Substitutions in a minibinder against a YbaK domain protein

The target is the YbaK/aminoacyl-tRNA synthetase-associated domain-containing protein from Candidatus Woesearchaeota archaeon.

Target sequence: MTVHDDIIAVLDREGVDYTLLEHDHVHTSNDAAKVRGTKLEEAAKALVLEAKNDGERFVFMCVVNGHRRVDLKKVKLLIGTKNASLAHPDTVFERTGCKVGTVPPFPALLGLKGYADEAILEQEHVVFSAASHYKSVRMRSEDWLRVSGCTLAAIGKN

Starting binder sequence: MSEKEEKAQEILMDIVLKYAEGEITPKEFAKLLRRLKELIKDDENMDYIKKKIDALLKQVKNQ

Predicted structure:
């Protein structure tokens, strides 16, 4: 069973409405929104970070809209740490089964603590890769937030 | 973390986000990663960032 199948199972189990989008490989051009037929602003993009807090290491996910960036200062403030950084790609693969760039924004499914930038709810819908370069999901942003296991936080910037 | 170190981390995160969304191709991703690595090459406090870049380059090569 793949991470993609696990995502679909979560969505079906939770009874949410979603659209499965099948498309060309997202890297066939430098405009994935065009490949998917969606808006960049609707994209939900996951980064896996690591931090050390009071001697304890932890690995967590930050999710931002496609047109926004992760603000590391805000992340450090949220976590209460002086040091936060992109998780090592081997750590990401070990924890998620996904290579960097393909991690879906479902931290609970992947056993990670996850934070979603507050601006993500400014979009009525979110679109994300479903652990595949060829398949994406579009669904209501509030439904995604509820089923993904993310906590809302101020972590993004333009 | 120093201000230079934090900036390097944010540049790295921005490159990864652009790649994940498909705003840049695997070739452009690799190019930007190599440029960042070159910019920080002489700073031993950022060796861990250079190692992450190397791991990313390996993953892209295998895709």
């Amino acid at each position: 069973m793949t991470v993609h199948d696990d995502i679909i199972a979560v969505l079906d189990r939770e009874g949410v409405d979603y659209t499965l989008l099948e498309h060309d490989h997202v890297h066939t051009s430098n405009d994935a929104a065009k490949v998917r037929g969606t808006k960049l602003e609707e994209a939900a993009k996951a980064l896996v970070l690591e931090a050390k807090n009071d001697g304890e290491r932890f690995v967590f996910m930050c999710v931002v809209n496609g047109h926004r960036r992760v603000d590391l200062k805000k992340v450090k403030l949220l976590i209460g740490t002086k040091n936060a950084s992109l998780a090592h790609p081997d750590t990401v693969f070990e924890r998620t089964g996904c290579k960097v760039g393909t991690v879906p924004p479902f931290p609970a499914l992947l056993g990670l603590k996850g934070y979603a930038d507050e601006a993500i709810l400014e979009q009525e819908h979110v679109v994300f890769s479903a652990a595949s370069h060829y398949k994406s999901v579009r669904m209501r942003s509030e439904d995604w937030l509820r089923v993904s296991g993310c906590t809302l936080a101020a972590i993004g910037k333009n | 973390m120093s201000e230079k170190e934090e900036k390097a981390q944010e540049i790295l995160m921005d490159i990864v986000l652009k790649y994940a969304e498909g705003e840049i191709t695997p070739k452009e991703f690799a190019k930007l990663l190599r440029r960042l690595k070159e910019l920080i090459k002489d700073d031993e406090n950022m060796d861990y960032i250079k190692k992450k870049i190397d791991a990313l380059l390996k993953q892209v090569k295998n895709q």

The structures and binding effects described here, however plausible, are computed rather than measured.

Trial 1 makes V16I, K52R and L56M in the starting binder. Val16, in helix 1, contacts target Leu47 and Val100. In helix 3, Leu56 rests on target Pro89 and Val100, while Lys52 forms a salt bridge with target Glu50 and hydrogen bonds with Ser85 and the Leu86 backbone. The prediction points to a large loss of affinity. No reliable binding pose emerges. Arginine may fit poorly among the polar groups around the lysine tip, but the three effects cannot be separated.

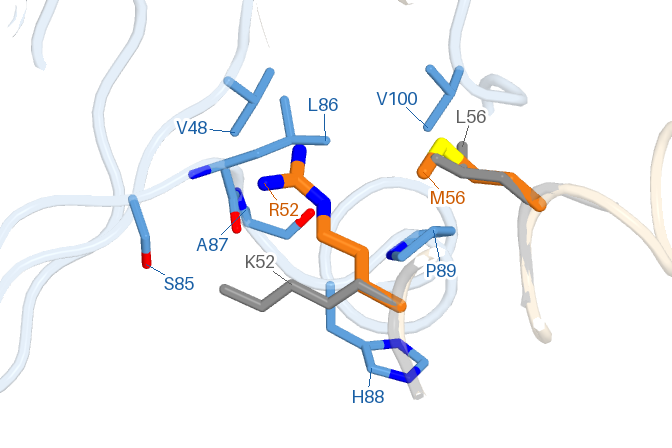
K52R and L56M overlaid on the earlier pose near target Ser85, Leu86, Pro89 and Val100, with old side chains gray, new ones orange and target residues blue. Dashes in these pictures mark polar contacts in a single prediction; the text follows the consensus of the predictions, so the two can differ.

Trial 2 combines E6D, E23H and Q63W. Glu6, in helix 1, pairs with target Lys73 and Lys76, while the binder's loop residues Glu23 and Gln63 only graze the target. Against this variant, the starting design has the predicted advantage in binding. Asp6 keeps only the Lys76 salt bridge, His23 reaches target Asp31 and Leu40, and Trp63 finds no steady partner. Binder Gln59 also loses its hydrogen bond to the target's Val100 backbone, so the polar losses may outweigh the gains.

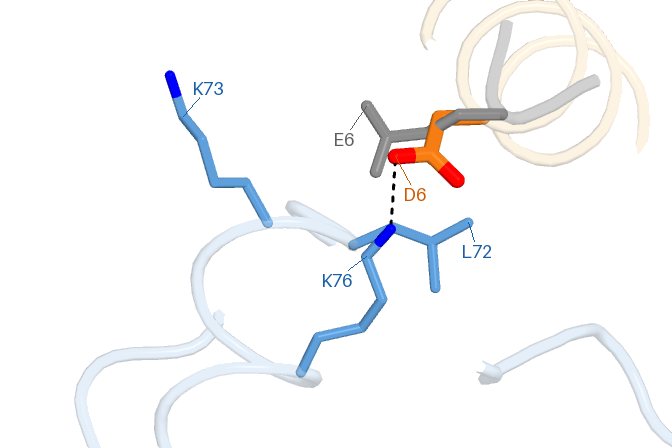
E6D beside target Leu72, Lys73 and Lys76.

Trial 3 introduces Q9I, E21N and L32G. In helix 1, Gln9 contacts target Ser85 and the Leu86 backbone, and Glu21 forms a salt bridge with target Arg36. Leu32, in helix 2, has no lasting target contact. Of the two designs, the starting one is predicted to bind far better. The variant cannot be placed on the target with confidence. Glycine may destabilize helix 2, although either interface substitution could also contribute.

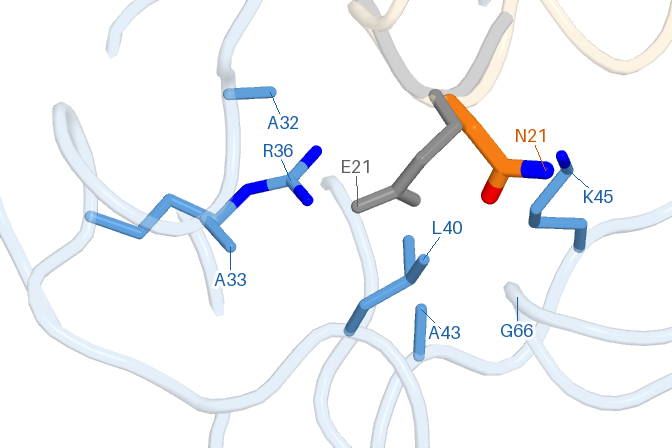
E21N overlaid on the earlier pose near target Arg36, Leu40 and Lys45.

Trial 4 joins Q9I with E21P and E23I, again replacing the binder's partners for target Ser85 and Arg36, along with the loop glutamate near target Leu40. Under these substitutions, computed affinity falls sharply. There is again no dependable pose. Proline lacks a backbone amide hydrogen and could distort the end of helix 1. Q9I is shared with the previous trial, but its own effect is not isolated.

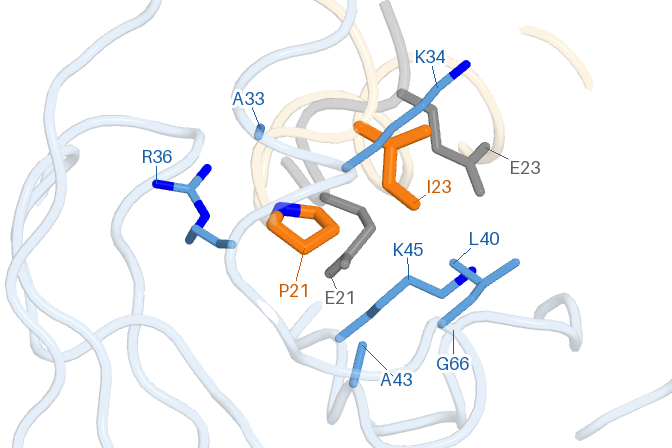
E21P and E23I near target Arg36, Leu40, Lys45 and Gly66.

Trial 5 tests Q59W alone. Gln59, in helix 3, lies against target Lys99 and hydrogen bonds to the Val100 backbone. Relative to the starting design, the modelled interaction is much weaker. The variant has no well-defined pose. This site probably suits a slender polar side chain that can reach the target backbone, and has little room for a rigid indole ring.

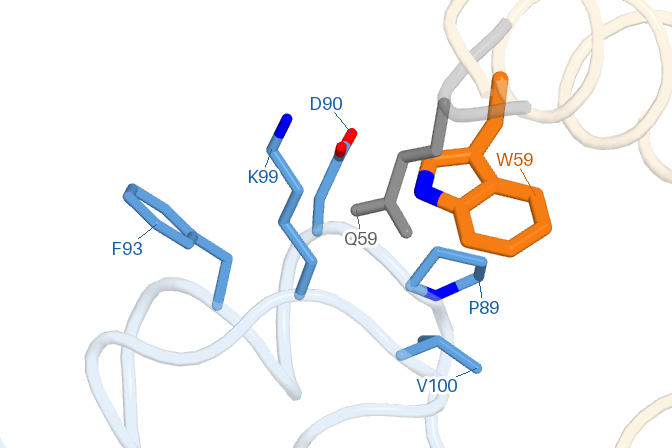
Q59W near target Pro89, Phe93, Lys99 and Val100.

Trial 6 isolates E23I, at the loop position that lightly brushes target Asn30, Leu40 and Gly66. Predicted affinity is down by a wide margin. Ile23 contacts target Arg69, while binder Met13, Leu17 and Glu21 lose interactions with target Leu49, Lys45 and Arg36, respectively. A hydrophobic, branched residue in this loop appears to shift the seating of helix 1, which could also account for the result of trial 4.

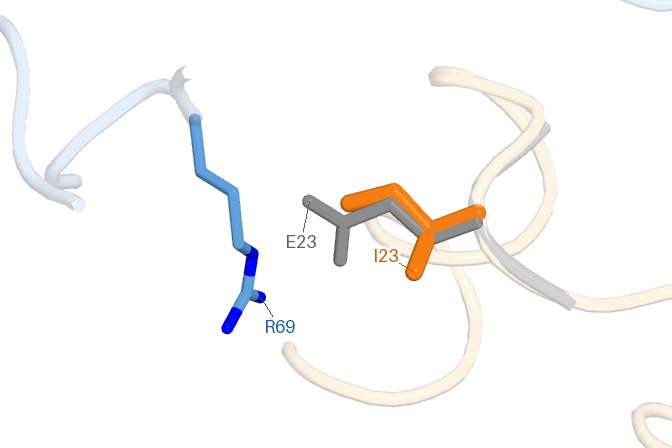
E23I beside target Arg69, with the old binder overlaid on the new pose.

Trial 7 makes M1S, L56Y and Q63Y. Binder Met1 touches target Asn83, Leu56 contacts target Pro89 and Val100, and Gln63 sits at the edge of the interface. The calculation signals a loss of affinity. Tyr56 keeps the leucine's partners and Tyr63 hydrogen bonds to target His133, but Ser1 has no steady contact. Binder Gln9 loses its hold on target Ser85 and Leu86, so a looser start to helix 1 may be responsible.

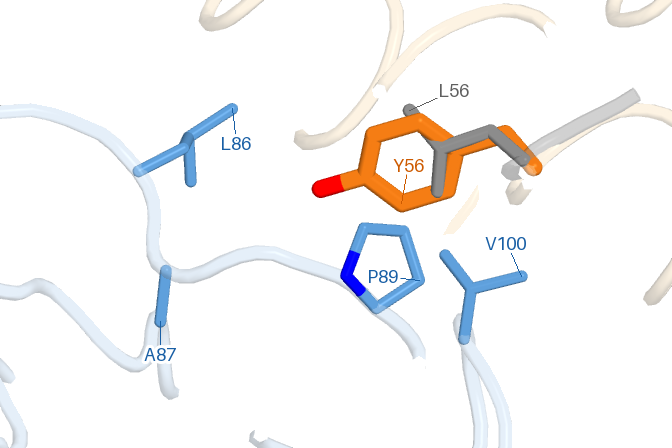
L56Y near target Leu86, Pro89 and Val100.

Trial 8 tests M1Q, replacing the terminal methionine that lies against target Asn83 and bonds to it through its backbone. Against the starting design, the predicted advantage goes to the variant. Gln1 makes no steady target contact here, and binder Glu6 gains packing against target Leu72. These small differences do not clearly explain the gain. M1Q is carried forward in the best design so far.

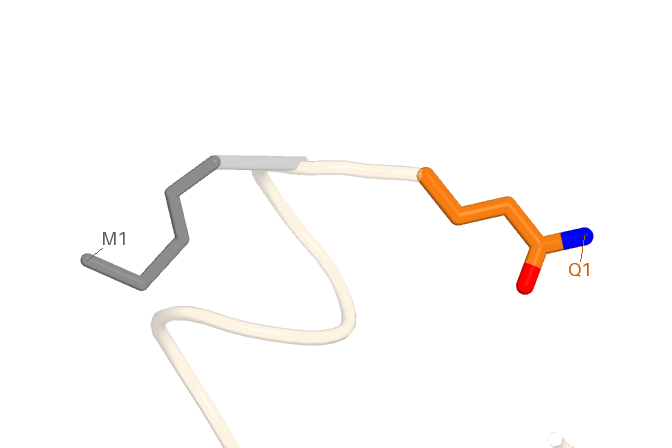
M1Q with the old binder overlaid on the new pose and no target residue close enough to draw.

Trial 9 adds E6D, E10Q and E21G, all in helix 1. Glu6 contacts target Leu72, Lys73 and Lys76. Glu10 pairs with target Lys157 but also lies close to the like-charged Asp71, and Glu21 pairs with target Arg36. Of this variant and the best design so far, the variant is the better predicted binder. Gln10 hydrogen bonds to the backbone of target Val70 and Leu72, Asp6 retains target Leu72 and Lys76, and Gly21 makes little contact. Binder Val16 gains packing with target Leu86, and binder Leu17 with target Val64 and Arg69.

A neutral amide at position 10 plausibly relieves repulsion from target Asp71, and glycine may let the helix settle closer. No single substitution can take the credit, and E6D also appears in the unfavorable trial 2. All three are carried forward.

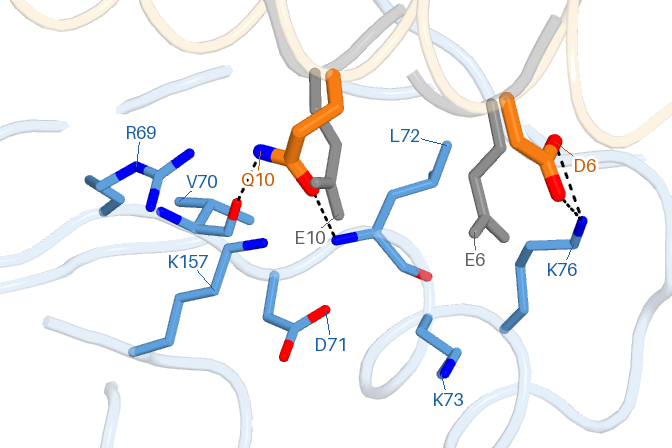
E10Q and E6D near target Val70, Asp71, Leu72, Lys76 and Lys157.

Trial 10 combines A20L, P26G and A55G, one in each helix. Ala20 skims target Ala46 and Gly101, Pro26 rests on target His27, and Ala55 on target Pro89. Under these substitutions, predicted affinity holds about steady. Leu20 reaches target Lys45 and Gly26 forms a backbone hydrogen bond with target His27, but helix 1 loses packing with target Leu49, Val64 and Leu86. Gains and losses may cancel, and the variant is not kept.

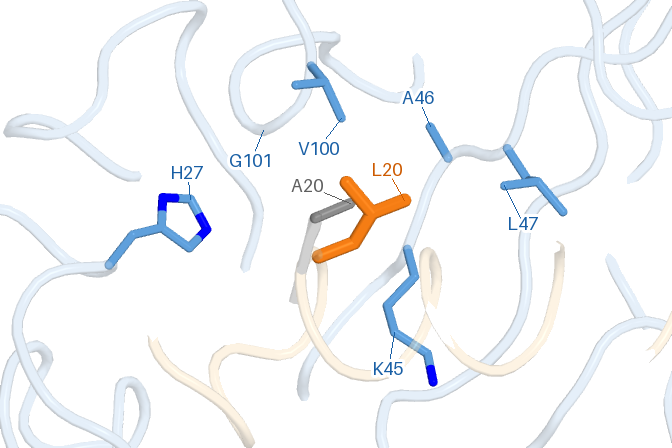
A20L near target Lys45, Ala46, Leu47 and Gly101.

Trial 11 introduces L12F, P26V and K52E. Leu12, in helix 1, contacts target Leu86, Pro26 touches target His27, and Lys52 bonds to target Glu50, Ser85 and Leu86. Relative to the best design so far, the computed interaction is far weaker. No trustworthy pose is found. Charge reversal beside target Glu50 is a likely cause. Both replacements of binder Lys52 accompany large predicted losses, although neither is tested alone.

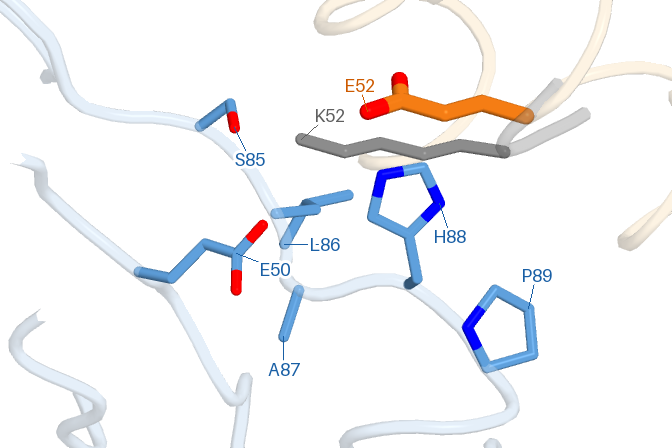
K52E near target Glu50, Ser85, Leu86 and His88.

Trial 12 tests E23Q. In the best design so far, Glu23 lies against target Leu40 and forms a salt bridge with Lys45. Predicted affinity is essentially flat, and the substitution is not kept. Gln23 retains the Leu40 contact and hydrogen bonds to target Lys45 and the Gly66 backbone. These bonds seem to stand in for the salt bridge, suggesting that a polar side chain of this shape does not need a charge.

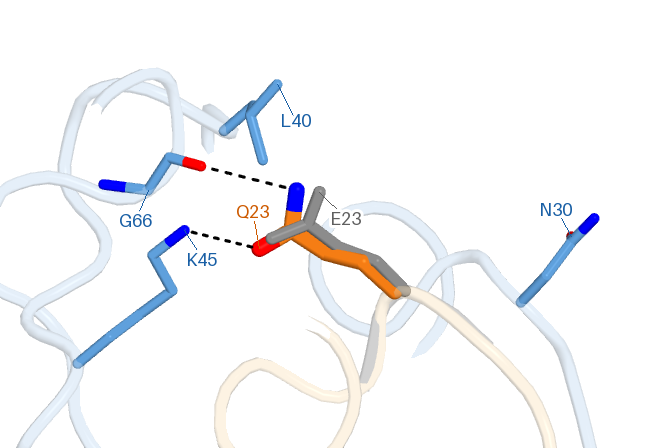
E23Q near target Asn30, Leu40, Lys45 and Gly66.

Trial 13 makes M13I, A20L and A55G. Met13, in helix 1, covers a hydrophobic patch of target Leu47, Leu49, Val70 and Leu72, while the two alanines lie by target Gly101 and Pro89. The prediction indicates little change in affinity, so the best design so far stands. Ile13 keeps the leucine contacts but misses Val70, and Leu20 meets target Lys45 and Leu47. The patch apparently accepts another aliphatic side chain, at least in this combination.

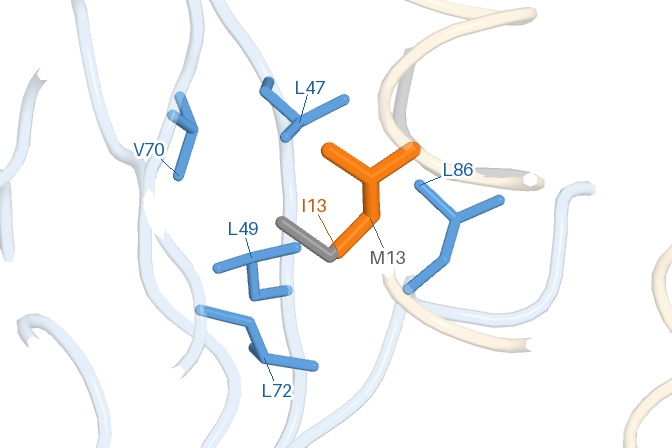
M13I among target Leu47, Leu49, Val70, Leu72 and Leu86.

Trial 14 combines A20L, E23Q and T25S. Ala20 has only marginal contacts, Glu23 engages target Leu40 and Lys45, and the loop residue Thr25 rests on target Ser29. The comparison with the best design so far is a predicted tie, and nothing is carried forward. Leu20 now touches target Val100, Gln23 keeps target Leu40, and Ser25 makes only slight contact. The added leucine packing may offset small losses around the loop.

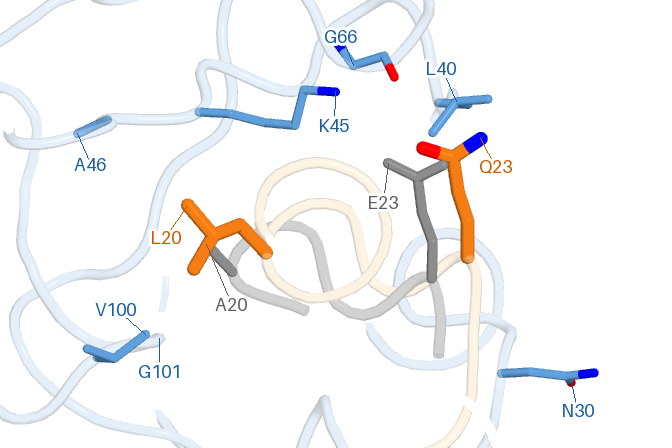
E23Q and A20L near target Leu40, Lys45, Val100 and Gly101.

Trial 15 tests L56F, replacing the helix 3 leucine that lies on target Pro89 and Val100. Neither the variant nor the best design so far is predicted to bind clearly better, and leucine stays. Phe56 keeps both partners and adds target Leu86, while binder Lys52 and Gln59 lose some packing. The ring seems to fit, but at its neighbors' expense.

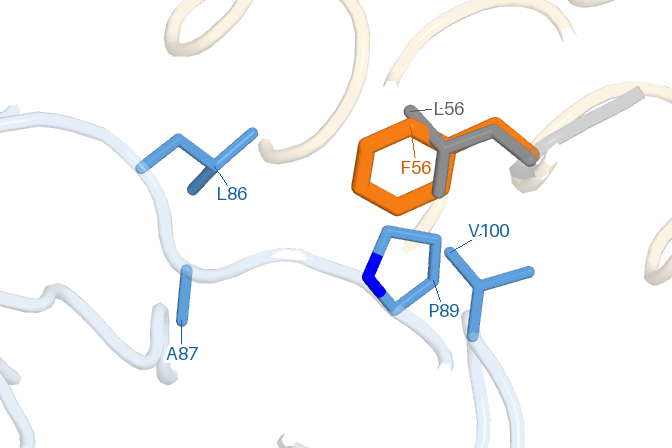
L56F near target Leu86, Ala87, Pro89 and Val100.

Trial 16 isolates A20L, where alanine scarcely reaches target Ala46 and Gly101. With this substitution, expected affinity stays about level, and alanine is retained. Leu20 brushes several target residues without settling on any, and binder Glu23 loses its salt bridge to target Lys45. The leucine's partners vary from trial to trial, which suggests that it has no defined pocket to fill.

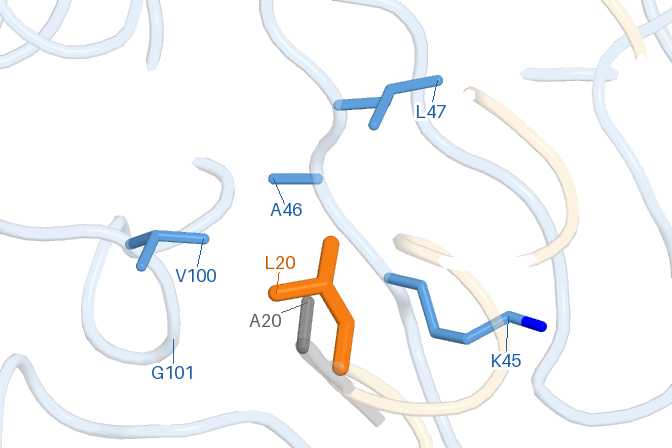
A20L near target Lys45, Leu47, Val100 and Gly101.

Trial 17 makes E23Q, T25S and K51D. Glu23 contacts target Leu40 and Lys45, Thr25 contacts target Ser29, and Lys51, in helix 3, only grazes target His88. Computed affinity is about unchanged, and the substitutions are not kept. Gln23 hydrogen bonds to target Lys45 and Gly66, the Ser25 backbone bonds to target Asn30, and Asp51 remains peripheral. Charge reversal is probably tolerated here because position 51 hardly takes part in the interface.

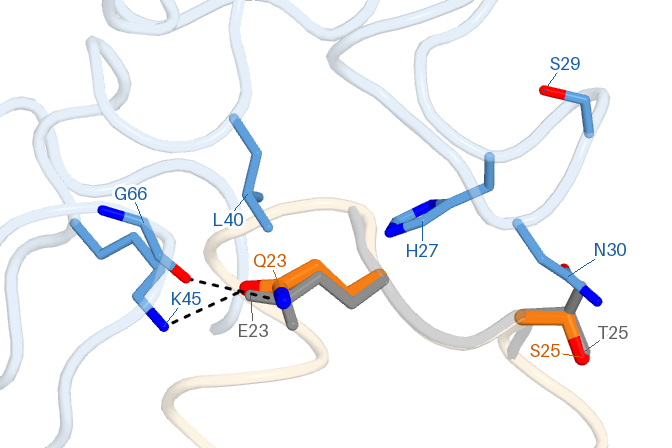
E23Q and T25S near target Ser29, Asn30, Lys45 and Gly66.

The best design overall is that of trial 9, carrying M1Q, E6D, E10Q and E21G. It is predicted to bind better than the starting design, with a confidently modelled interface in which binder Gln1 now contacts target Asn83 and the Ala84 backbone.

Final binder sequence: QSEKEDKAQQILMDIVLKYAGGEITPKEFAKLLRRLKELIKDDENMDYIKKKIDALLKQVKNQ

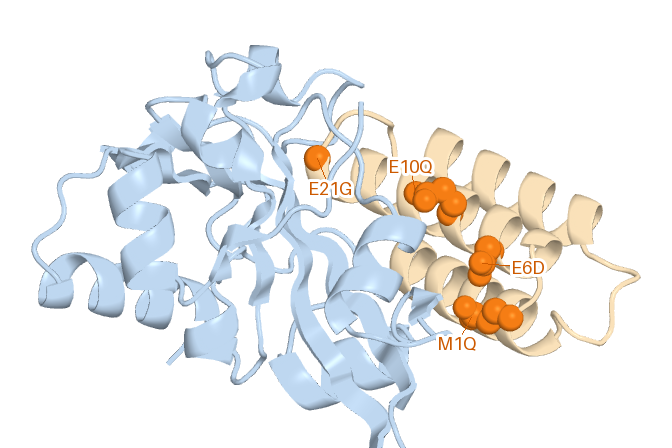
The final complex, with the target pale blue, the binder pale orange and side chains that differ from the start as orange spheres.

The predictions favor a binder whose helix 1 presents aliphatic side chains at positions 12, 13, 16 and 17 to the target surface around Leu47, Leu49, Leu72 and Leu86. Beside this face, the preferred design has acidic residues at 6 and 14 for target Lys76 and Arg69, and a neutral amide at 10 near target Asp71. It also has glutamine at 1 and glycine at 21, although the changes at 6, 10 and 21 are supported only as a group. On helix 3, the predictions favor lysine at 52 for target Glu50, leucine or phenylalanine at 56 over target Pro89 and Val100, and glutamine at 59 for the target backbone. Loop position 23 accepts glutamate or glutamine.

The clearest substitutions to avoid are tryptophan at 59 and isoleucine at 23, each of which causes a large predicted loss alone. Replacing binder Lys52 or Gln9, or putting glycine at 32, is suspect on the weaker evidence of combined substitutions. Extra bulk at 20 or 56 brings no predicted gain, even where it adds contacts.